# Fitting a minibinder to a DUF6471 domain-containing protein

A phenylalanine juts from one helix of our target, a DUF6471 domain-containing protein. Valine and leucine continue this oily strip along the helix, with charged residues on either side. Facing them is an 87-residue minibinder.

Target sequence: MKSEREAIEEWGFEASVQIKGAMLERDWGYKELAEALKKLGVRRSPTAINRRINRGNFTAGFFLACLFALKNAKGEDSGASSMSDTKGATSMSGE

Starting binder: SDKENEKYKKKFRKKALDFLSKLRIVKKTLKKIDSFRLKEEFSDLKDQFYDLVDEAFKNPKQYGKYYKKLVKSYKKLTDVLSKVLAQ

The predicted pose of the binder on its target:
């Protein structure tokens, strides 16, 4: 039987995978993601964003900001951007 | 060339997304298996994959290099997946 901490770590891993998957689909590195997040009020260097995403223990606000940025940035294909059923979650911004 | 690099970039993206999908499967199945060795192999492969993707993002004109490394890592992941499914 896994502990609550282990269960939450698994969800953190899933969240990290979703962000990296969206970055790969959008063809964005951390430089592009950082610029988009800056427009949403999240002012962190590409390196800080990279480190935070890889840890997988970020806030729900940060997670939603990343997904919103990756879905709604200029030139996106709105029909192909969804990897999961997150459309309600992507309408929120900030942490 | 730029055209050749774009070809490898598309290959890299496709393979990396498949890699992520398989990482999910291995992690979920490993929770059912009492094997420290396989859990350690998974952790190493995950870290290597994250580093590889992050390096490719930093060096967007070298996708041929990173694609070759990704293919090698993918083969190792498939081996781990086979072991996990065989128990």
């Amino acid at each position: 039987m896994k502990s609550e901490r282990e269960a939450i770590e698994e969800w953190g891993f899933e969240a990290s995978v979703q962000i990296k998957g969206a970055m790969l689909e959008r063809d964005w590195g951390y430089k592009e993601l950082a610029e988009a997040l800056k427009k949403l009020g999240v002012r962190r260097s590409p390196t800080a964003i990279n480190r935070r995403i890889n840890r997988g223990n970020f806030t729900a606000g940060f997670f939603l900001a990343c997904l919103f940025a990756l879905k709604n940035a200029k030139g996106e294909d709105s029909g192909a951007s969804s990897m999961s059923d997150t459309k309600g979650a992507t309408s929120m911004s900030g942490e | 060339s730029d055209k050749e690099n774009e070809k490898y970039k598309k290959k890299f993206r496709k393979k990396a997304l498949d890699f992520l999908s398989k990482l999910r499967i291995v992690k979920k199945t490993l929770k059912k298996i009492d094997s420290f060795r396989l859990k350690e192999e998974f952790s190493d492969l995950k870290d290597q994959f994250y580093d590889l993707v992050d390096e490719a993002f930093k060096n967007p004109k070298q996708y041929g290099k990173y694609y070759k490394k990704l293919v090698k890592s993918y083969k190792k992941l498939t081996d781990v997946l086979s072991k996990v499914l065989a128990q």

All the structures and outcomes here are computed predictions, and none comes from an experiment.

The binder's first helix runs along the target's Phe13, Val17 and Leu24, while its second reaches from Phe13 to the loop around Trp28. Every mutation is in the binder, and each trial is built on and compared with the best design so far.

## Trial 1

True or false: Leu23 to Phe plus Asp54 to Pro weakens binding.

Result: True, predicted binding is far weaker, with no reliable pose. Binder Leu23 only grazed the target's Phe13, while Asp54 formed a salt bridge with target Lys20 and hydrogen bonds to Tyr30 and Asn54. Proline cannot make those bonds and may distort the second helix, though either mutation could be responsible.

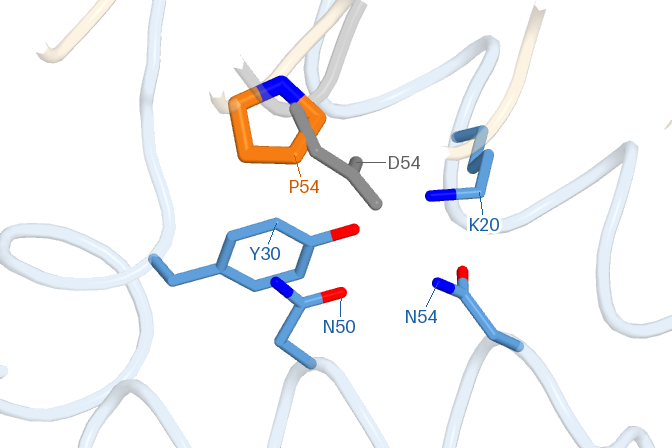
Asp54 to Pro overlaid on the earlier pose, with the old side chain gray, the new one orange, and target Lys20, Tyr30, Asn50 and Asn54 blue. Throughout, dashed lines are the polar contacts of just the one model drawn; some don't hold up in repeat predictions, and the text doesn't count them.

## Trial 2

If Lys46 to Ile were the only change, would binding remain the same?

Result: Yes, it is predicted to stay about level, and the starting design remains the best so far. Both side chains rest against the target's Phe13, suggesting that lysine's carbon chain matters here more than its charge. Elsewhere, binder Phe42 and Lys31 lose their packing against target Phe13 and Glu10, respectively.

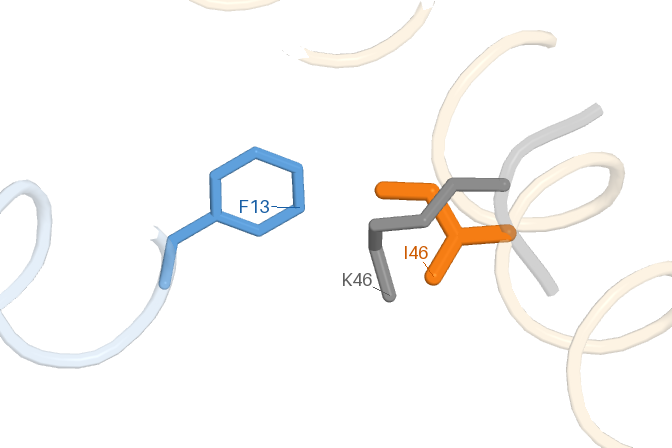
Lys46 to Ile beside target Phe13.

## Trial 3

Would Ala16 to Phe plus Lys27 to Glu compromise the binder's hold?

Result: Yes, the predicted hold is much poorer, and no convincing pose emerges. Binder Ala16 sat against target Leu24, where a ring may not fit. Binder Lys27 paired with target Glu9 and touched Glu10 and Phe13, so glutamate could face repulsion. The two effects cannot be separated.

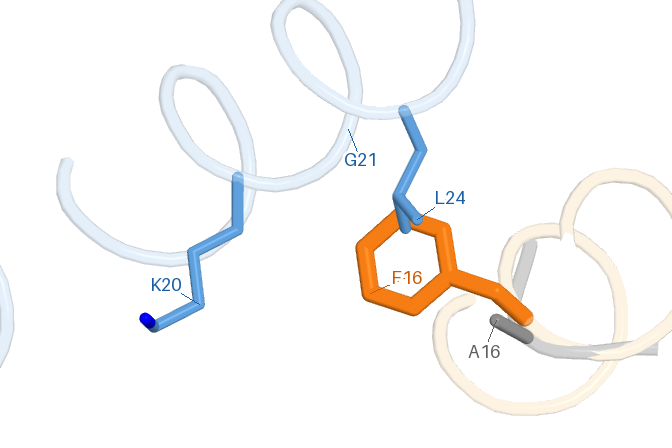
Ala16 to Phe overlaid on the earlier pose, near target Lys20, Gly21 and Leu24.

## Trial 4

Does Leu20 to Val plus Lys46 to Ile reduce affinity?

Result: Yes, predicted affinity falls sharply, and the binder's placement becomes uncertain. Since Ile46 was tolerated alone, suspicion falls on the shortening of Leu20, which nestled against the target's Val17 and Lys20.

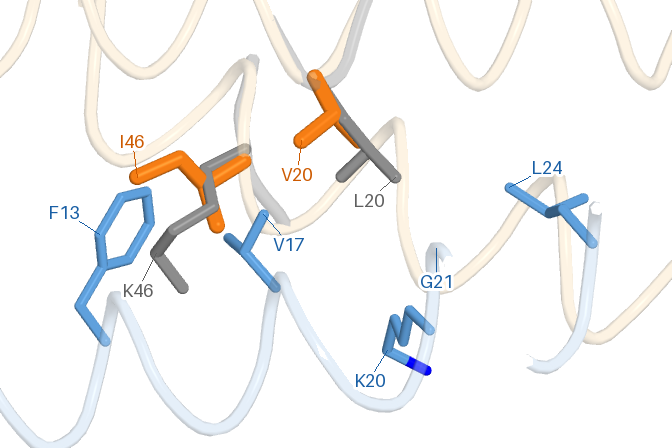
Leu20 to Val and Lys46 to Ile overlaid on the earlier pose, with target Phe13, Val17, Lys20, Gly21 and Leu24.

## Trial 5

True or false: Arg24 to Tyr makes a weaker binder.

Result: True, the modelled binder is much weaker and lacks a dependable pose. Arg24 lay against the target's Val17 and formed a salt bridge with its Glu14. Tyrosine is stiffer and uncharged, so it probably cannot do both jobs.

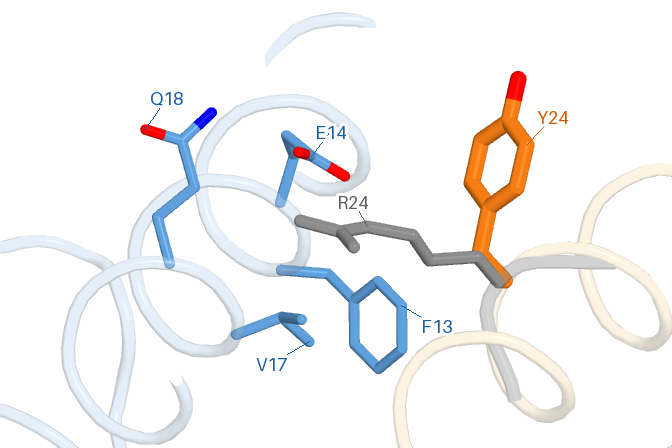
Arg24 to Tyr overlaid on the earlier pose, near target Phe13, Glu14, Val17 and Gln18.

## Trial 6

With Thr29 to Asn as the only difference, would binding stay the same?

Result: No, predicted binding increases greatly, and this becomes the best design so far. Neither residue, on the binder's first helix, keeps steady contact with the target. Binder Asp54 even loses its salt bridge to target Lys20, so the contacts do not explain the gain. Asn29 carries forward.

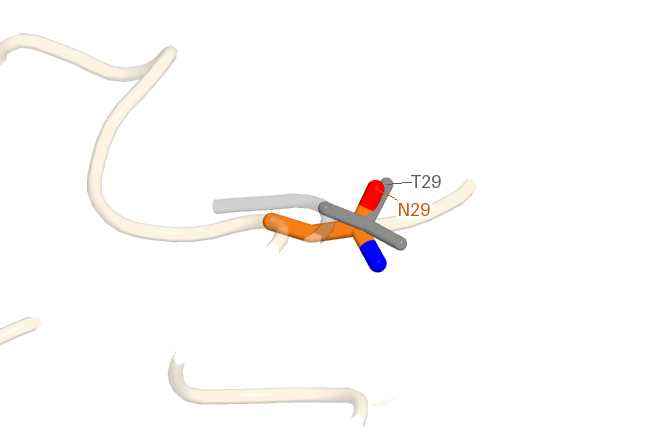
Thr29 to Asn, with no target residue close enough to draw.

## Trial 7

Would Leu20 to Val alone loosen the binder's hold?

Result: Yes, the modelled hold loosens greatly. Valine still touches the target's Val17 but no longer its Lys20, probably for lack of reach. Binder Asp54 regains its bridge to that lysine without rescuing the design, and binder Phe57 slips off target Trp28.

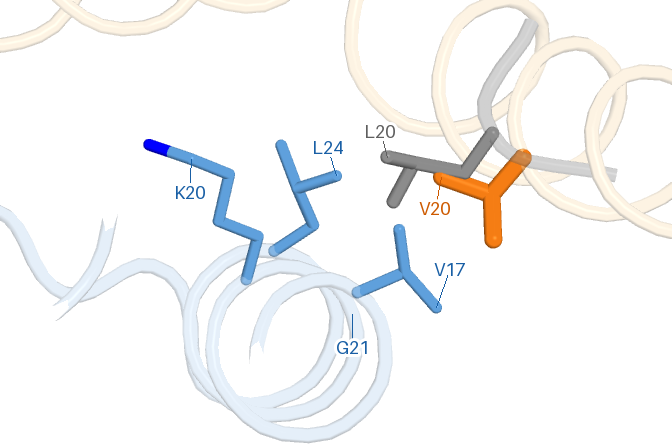
Leu20 to Val among target Val17, Lys20, Gly21 and Leu24.

## Trial 8

Does Arg24 to His reduce affinity?

Result: Yes, computed affinity drops steeply, leaving no trustworthy pose. Histidine is shorter than arginine and mostly neutral. As with tyrosine, the likely problem is giving up a long, positive side chain that spans the target's Val17 and Glu14.

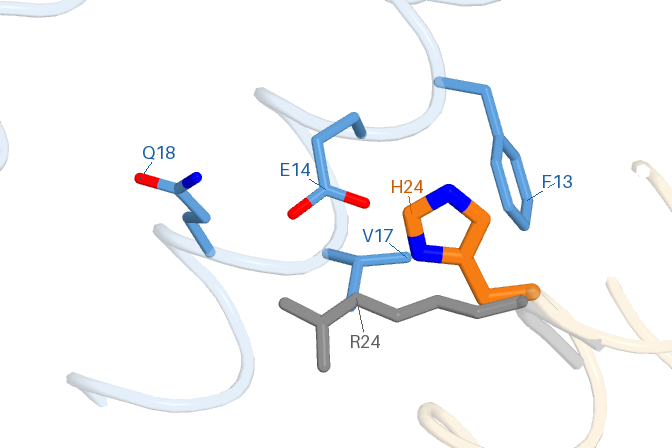
Arg24 to His overlaid on the earlier pose, near target Phe13, Glu14, Val17 and Gln18.

## Trial 9

True or false: Lys27 to Met plus Asp54 to Leu weakens binding.

Result: True, predicted binding is far weaker, with no settled pose. Binder Lys27 leaned on target Phe13, while Asp54 touched target Tyr30 and hydrogen-bonded to Asn50. Both replacements put oily groups near polar parts of the target, but neither can be blamed alone.

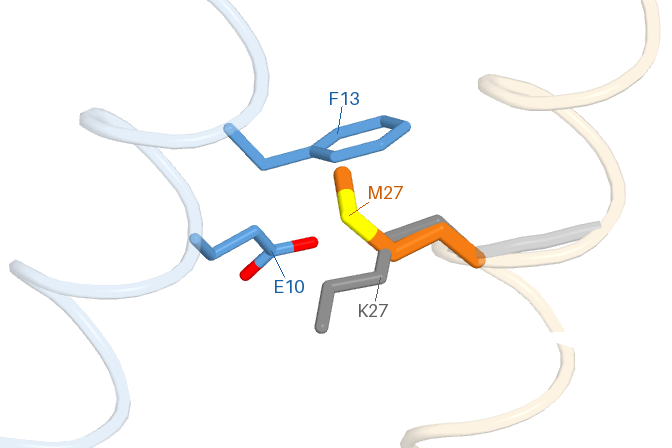
Lys27 to Met overlaid on the earlier pose, near target Glu10 and Phe13.

## Trial 10

If Lys9 to Phe and Leu17 to Met were the only changes, would binding remain the same?

Result: No, predicted binding decreases and the pose shifts. Binder Lys9 paired with target Asp27, and Leu17 covered target Gly21, Leu24 and Glu25. Now Phe9 lies by the target's Glu9, Glu10 and Phe13, while Met17 meets its Phe13, Ser16, Val17, Lys20 and Asn54. One or both original residues may help keep the helices aligned.

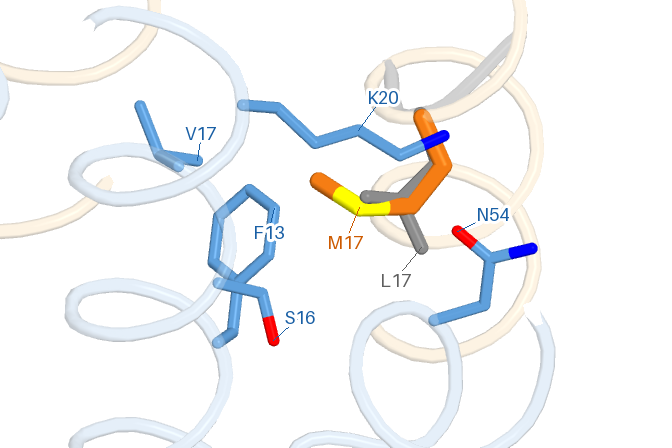
Leu17 to Met, with the old binder overlaid on the new pose, near target Phe13, Ser16, Val17, Lys20 and Asn54.

## Trial 11

Would Tyr50 to Gln compromise the binder's hold?

Result: Yes, the predicted hold suffers badly. Tyrosine's ring lay against the target's Lys20 and Asn54, whereas glutamine merely brushes them and Ser16. Binder Leu20 also loses touch with that lysine. New polar bonds from binder Asp54 apparently cannot replace the packing.

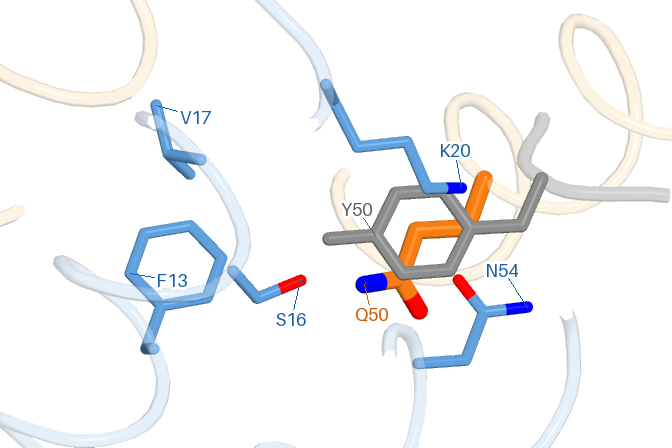
Tyr50 to Gln near target Phe13, Ser16, Val17, Lys20 and Asn54.

## Trial 12

Does Asp54 to Gln plus Phe57 to Met reduce affinity?

Result: Yes, predicted affinity declines. Binder Gln54 stays against target Tyr30 but drops the hydrogen bond to Asn50. Binder Phe57 spread across the target's Met23, Leu24, Trp28, Gly29 and Tyr30, of which methionine keeps only Trp28. Either loss could matter.

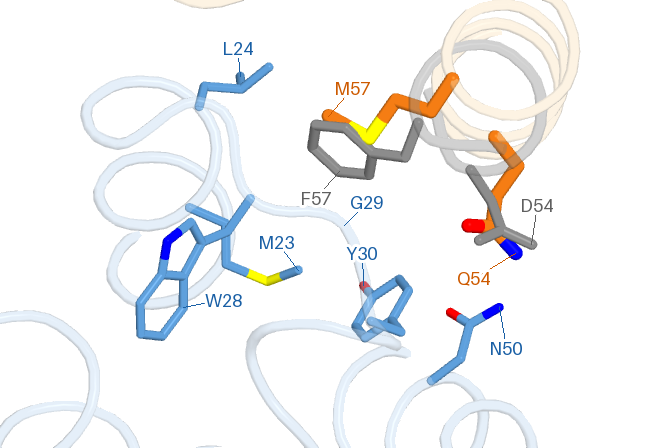
Phe57 to Met and Asp54 to Gln, with target Met23, Leu24, Trp28, Gly29, Tyr30 and Asn50.

## Trial 13

True or false: Leu20 to Asn makes a weaker binder.

Result: True, it is predicted to be far weaker. Asparagine trades leucine's packing against target Val17 and Lys20 for a hydrogen bond to the backbone of Val17, and binder Tyr50 loses contact with target Asn54. A polar group seems a poor exchange on this oily strip.

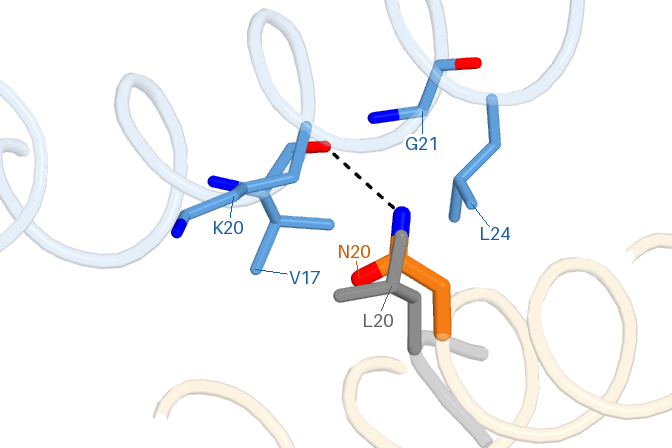
Leu20 to Asn among target Val17, Lys20, Gly21 and Leu24.

## Trial 14

With Leu20 to Met as the only difference, would binding stay the same?

Result: No, computed binding decreases greatly. Methionine keeps the target's Val17 and Lys20 and adds Gly21. However, binder Ala16 and Leu17 come off target Leu24, and binder Arg24 comes off Val17. Together with valine and asparagine, this suggests that leucine's shape matters as well as its oiliness.

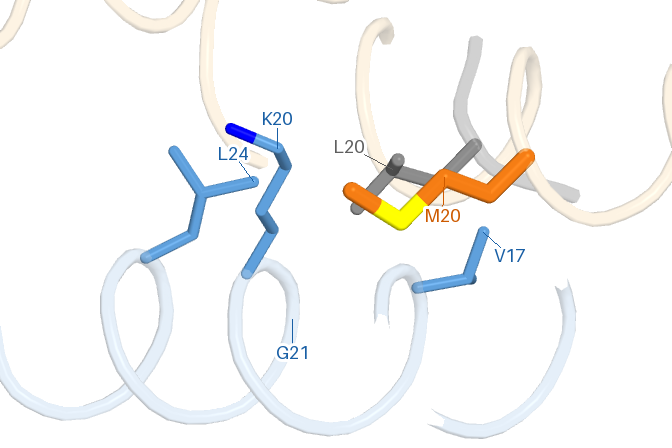
Leu20 to Met among target Val17, Lys20, Gly21 and Leu24.

## Trial 15

Would Lys46 to Ala compromise the binder's hold?

Result: Yes, the predicted hold weakens drastically, and no credible pose remains. Lysine and isoleucine both reached the target's Phe13, while alanine's methyl group is probably too short to cover the ring.

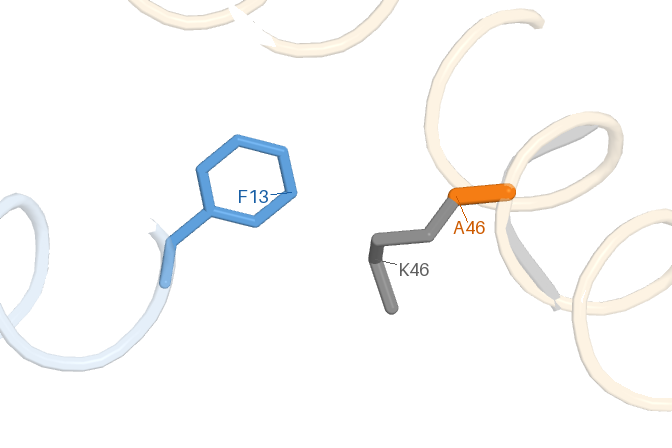
Lys46 to Ala overlaid on the earlier pose, beside target Phe13.

## Trial 16

Does Lys31 to Ser plus Phe57 to His reduce affinity?

Result: No, predicted affinity increases, and both mutations are kept. Binder Ser31 gives up the salt bridge to target Glu10, only skimming it and Lys2. Binder His57 leaves the target's Met23, Leu24 and Tyr30, settles against Asp27, Trp28 and Gly29, and hydrogen-bonds to Glu32 and the backbone of Gly29. Elsewhere, binder Leu20 gains target Leu24, and binder Lys27 pairs with Glu9 again. A polar ring plausibly suits this loop, but neither mutation is tested alone.

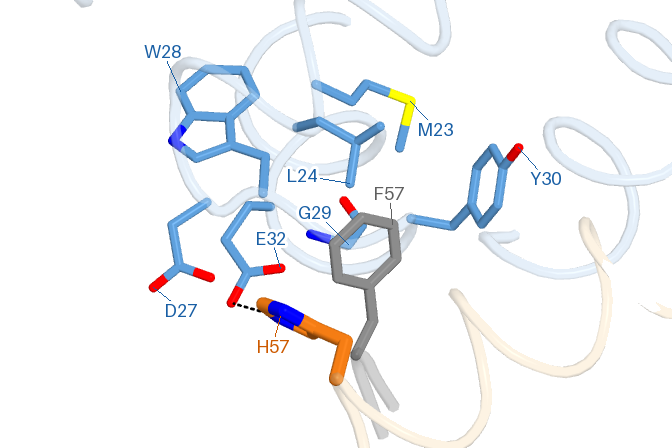
Phe57 to His, with target Met23, Leu24, Asp27, Trp28, Gly29, Tyr30 and Glu32.

## What this target wants

The best design overall carries Thr29 to Asn, Lys31 to Ser and Phe57 to His. It is predicted to bind far better than the starting design, with a confidently modelled interface.

Final binder: SDKENEKYKKKFRKKALDFLSKLRIVKKNLSKIDSFRLKEEFSDLKDQFYDLVDEAHKNPKQYGKYYKKLVKSYKKLTDVLSKVLAQ

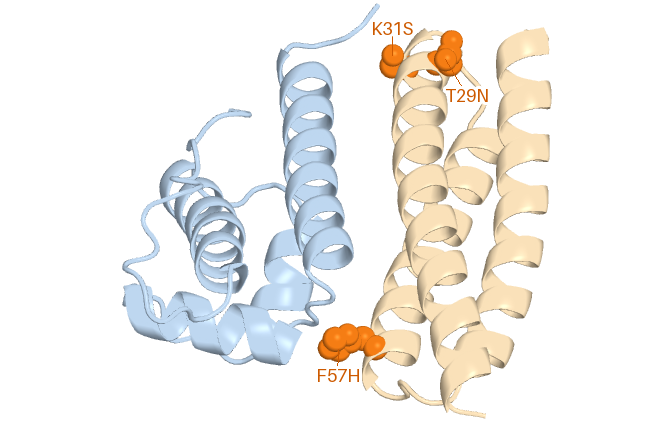
The final complex, with the target pale blue, the binder pale orange and the mutated side chains as orange spheres.

On the binder's first helix, the predictions favor leucine at 20 against the target's Val17, Lys20 and Leu24, and arginine at 24 reaching its Glu14. Binder Ala16 and Leu17 cover target Leu24, while binder Lys9 and Lys27 pair with target Asp27 and Glu9, though these positions are changed only in combinations. Asparagine is favored at 29 for reasons the contacts leave open.

On the second helix, they favor enough bulk at 46 to cover target Phe13 and tyrosine at 50 against target Lys20 and Asn54. Aspartate stays at 54, and a hydrogen-bonding histidine at 57 does well at the target's loop when accompanied by serine at 31.

The predictions advise against valine, asparagine or methionine at binder position 20, tyrosine or histidine at 24, alanine at 46 and glutamine at 50. They also discourage trading close packing along the target's helix for extra polar bonds.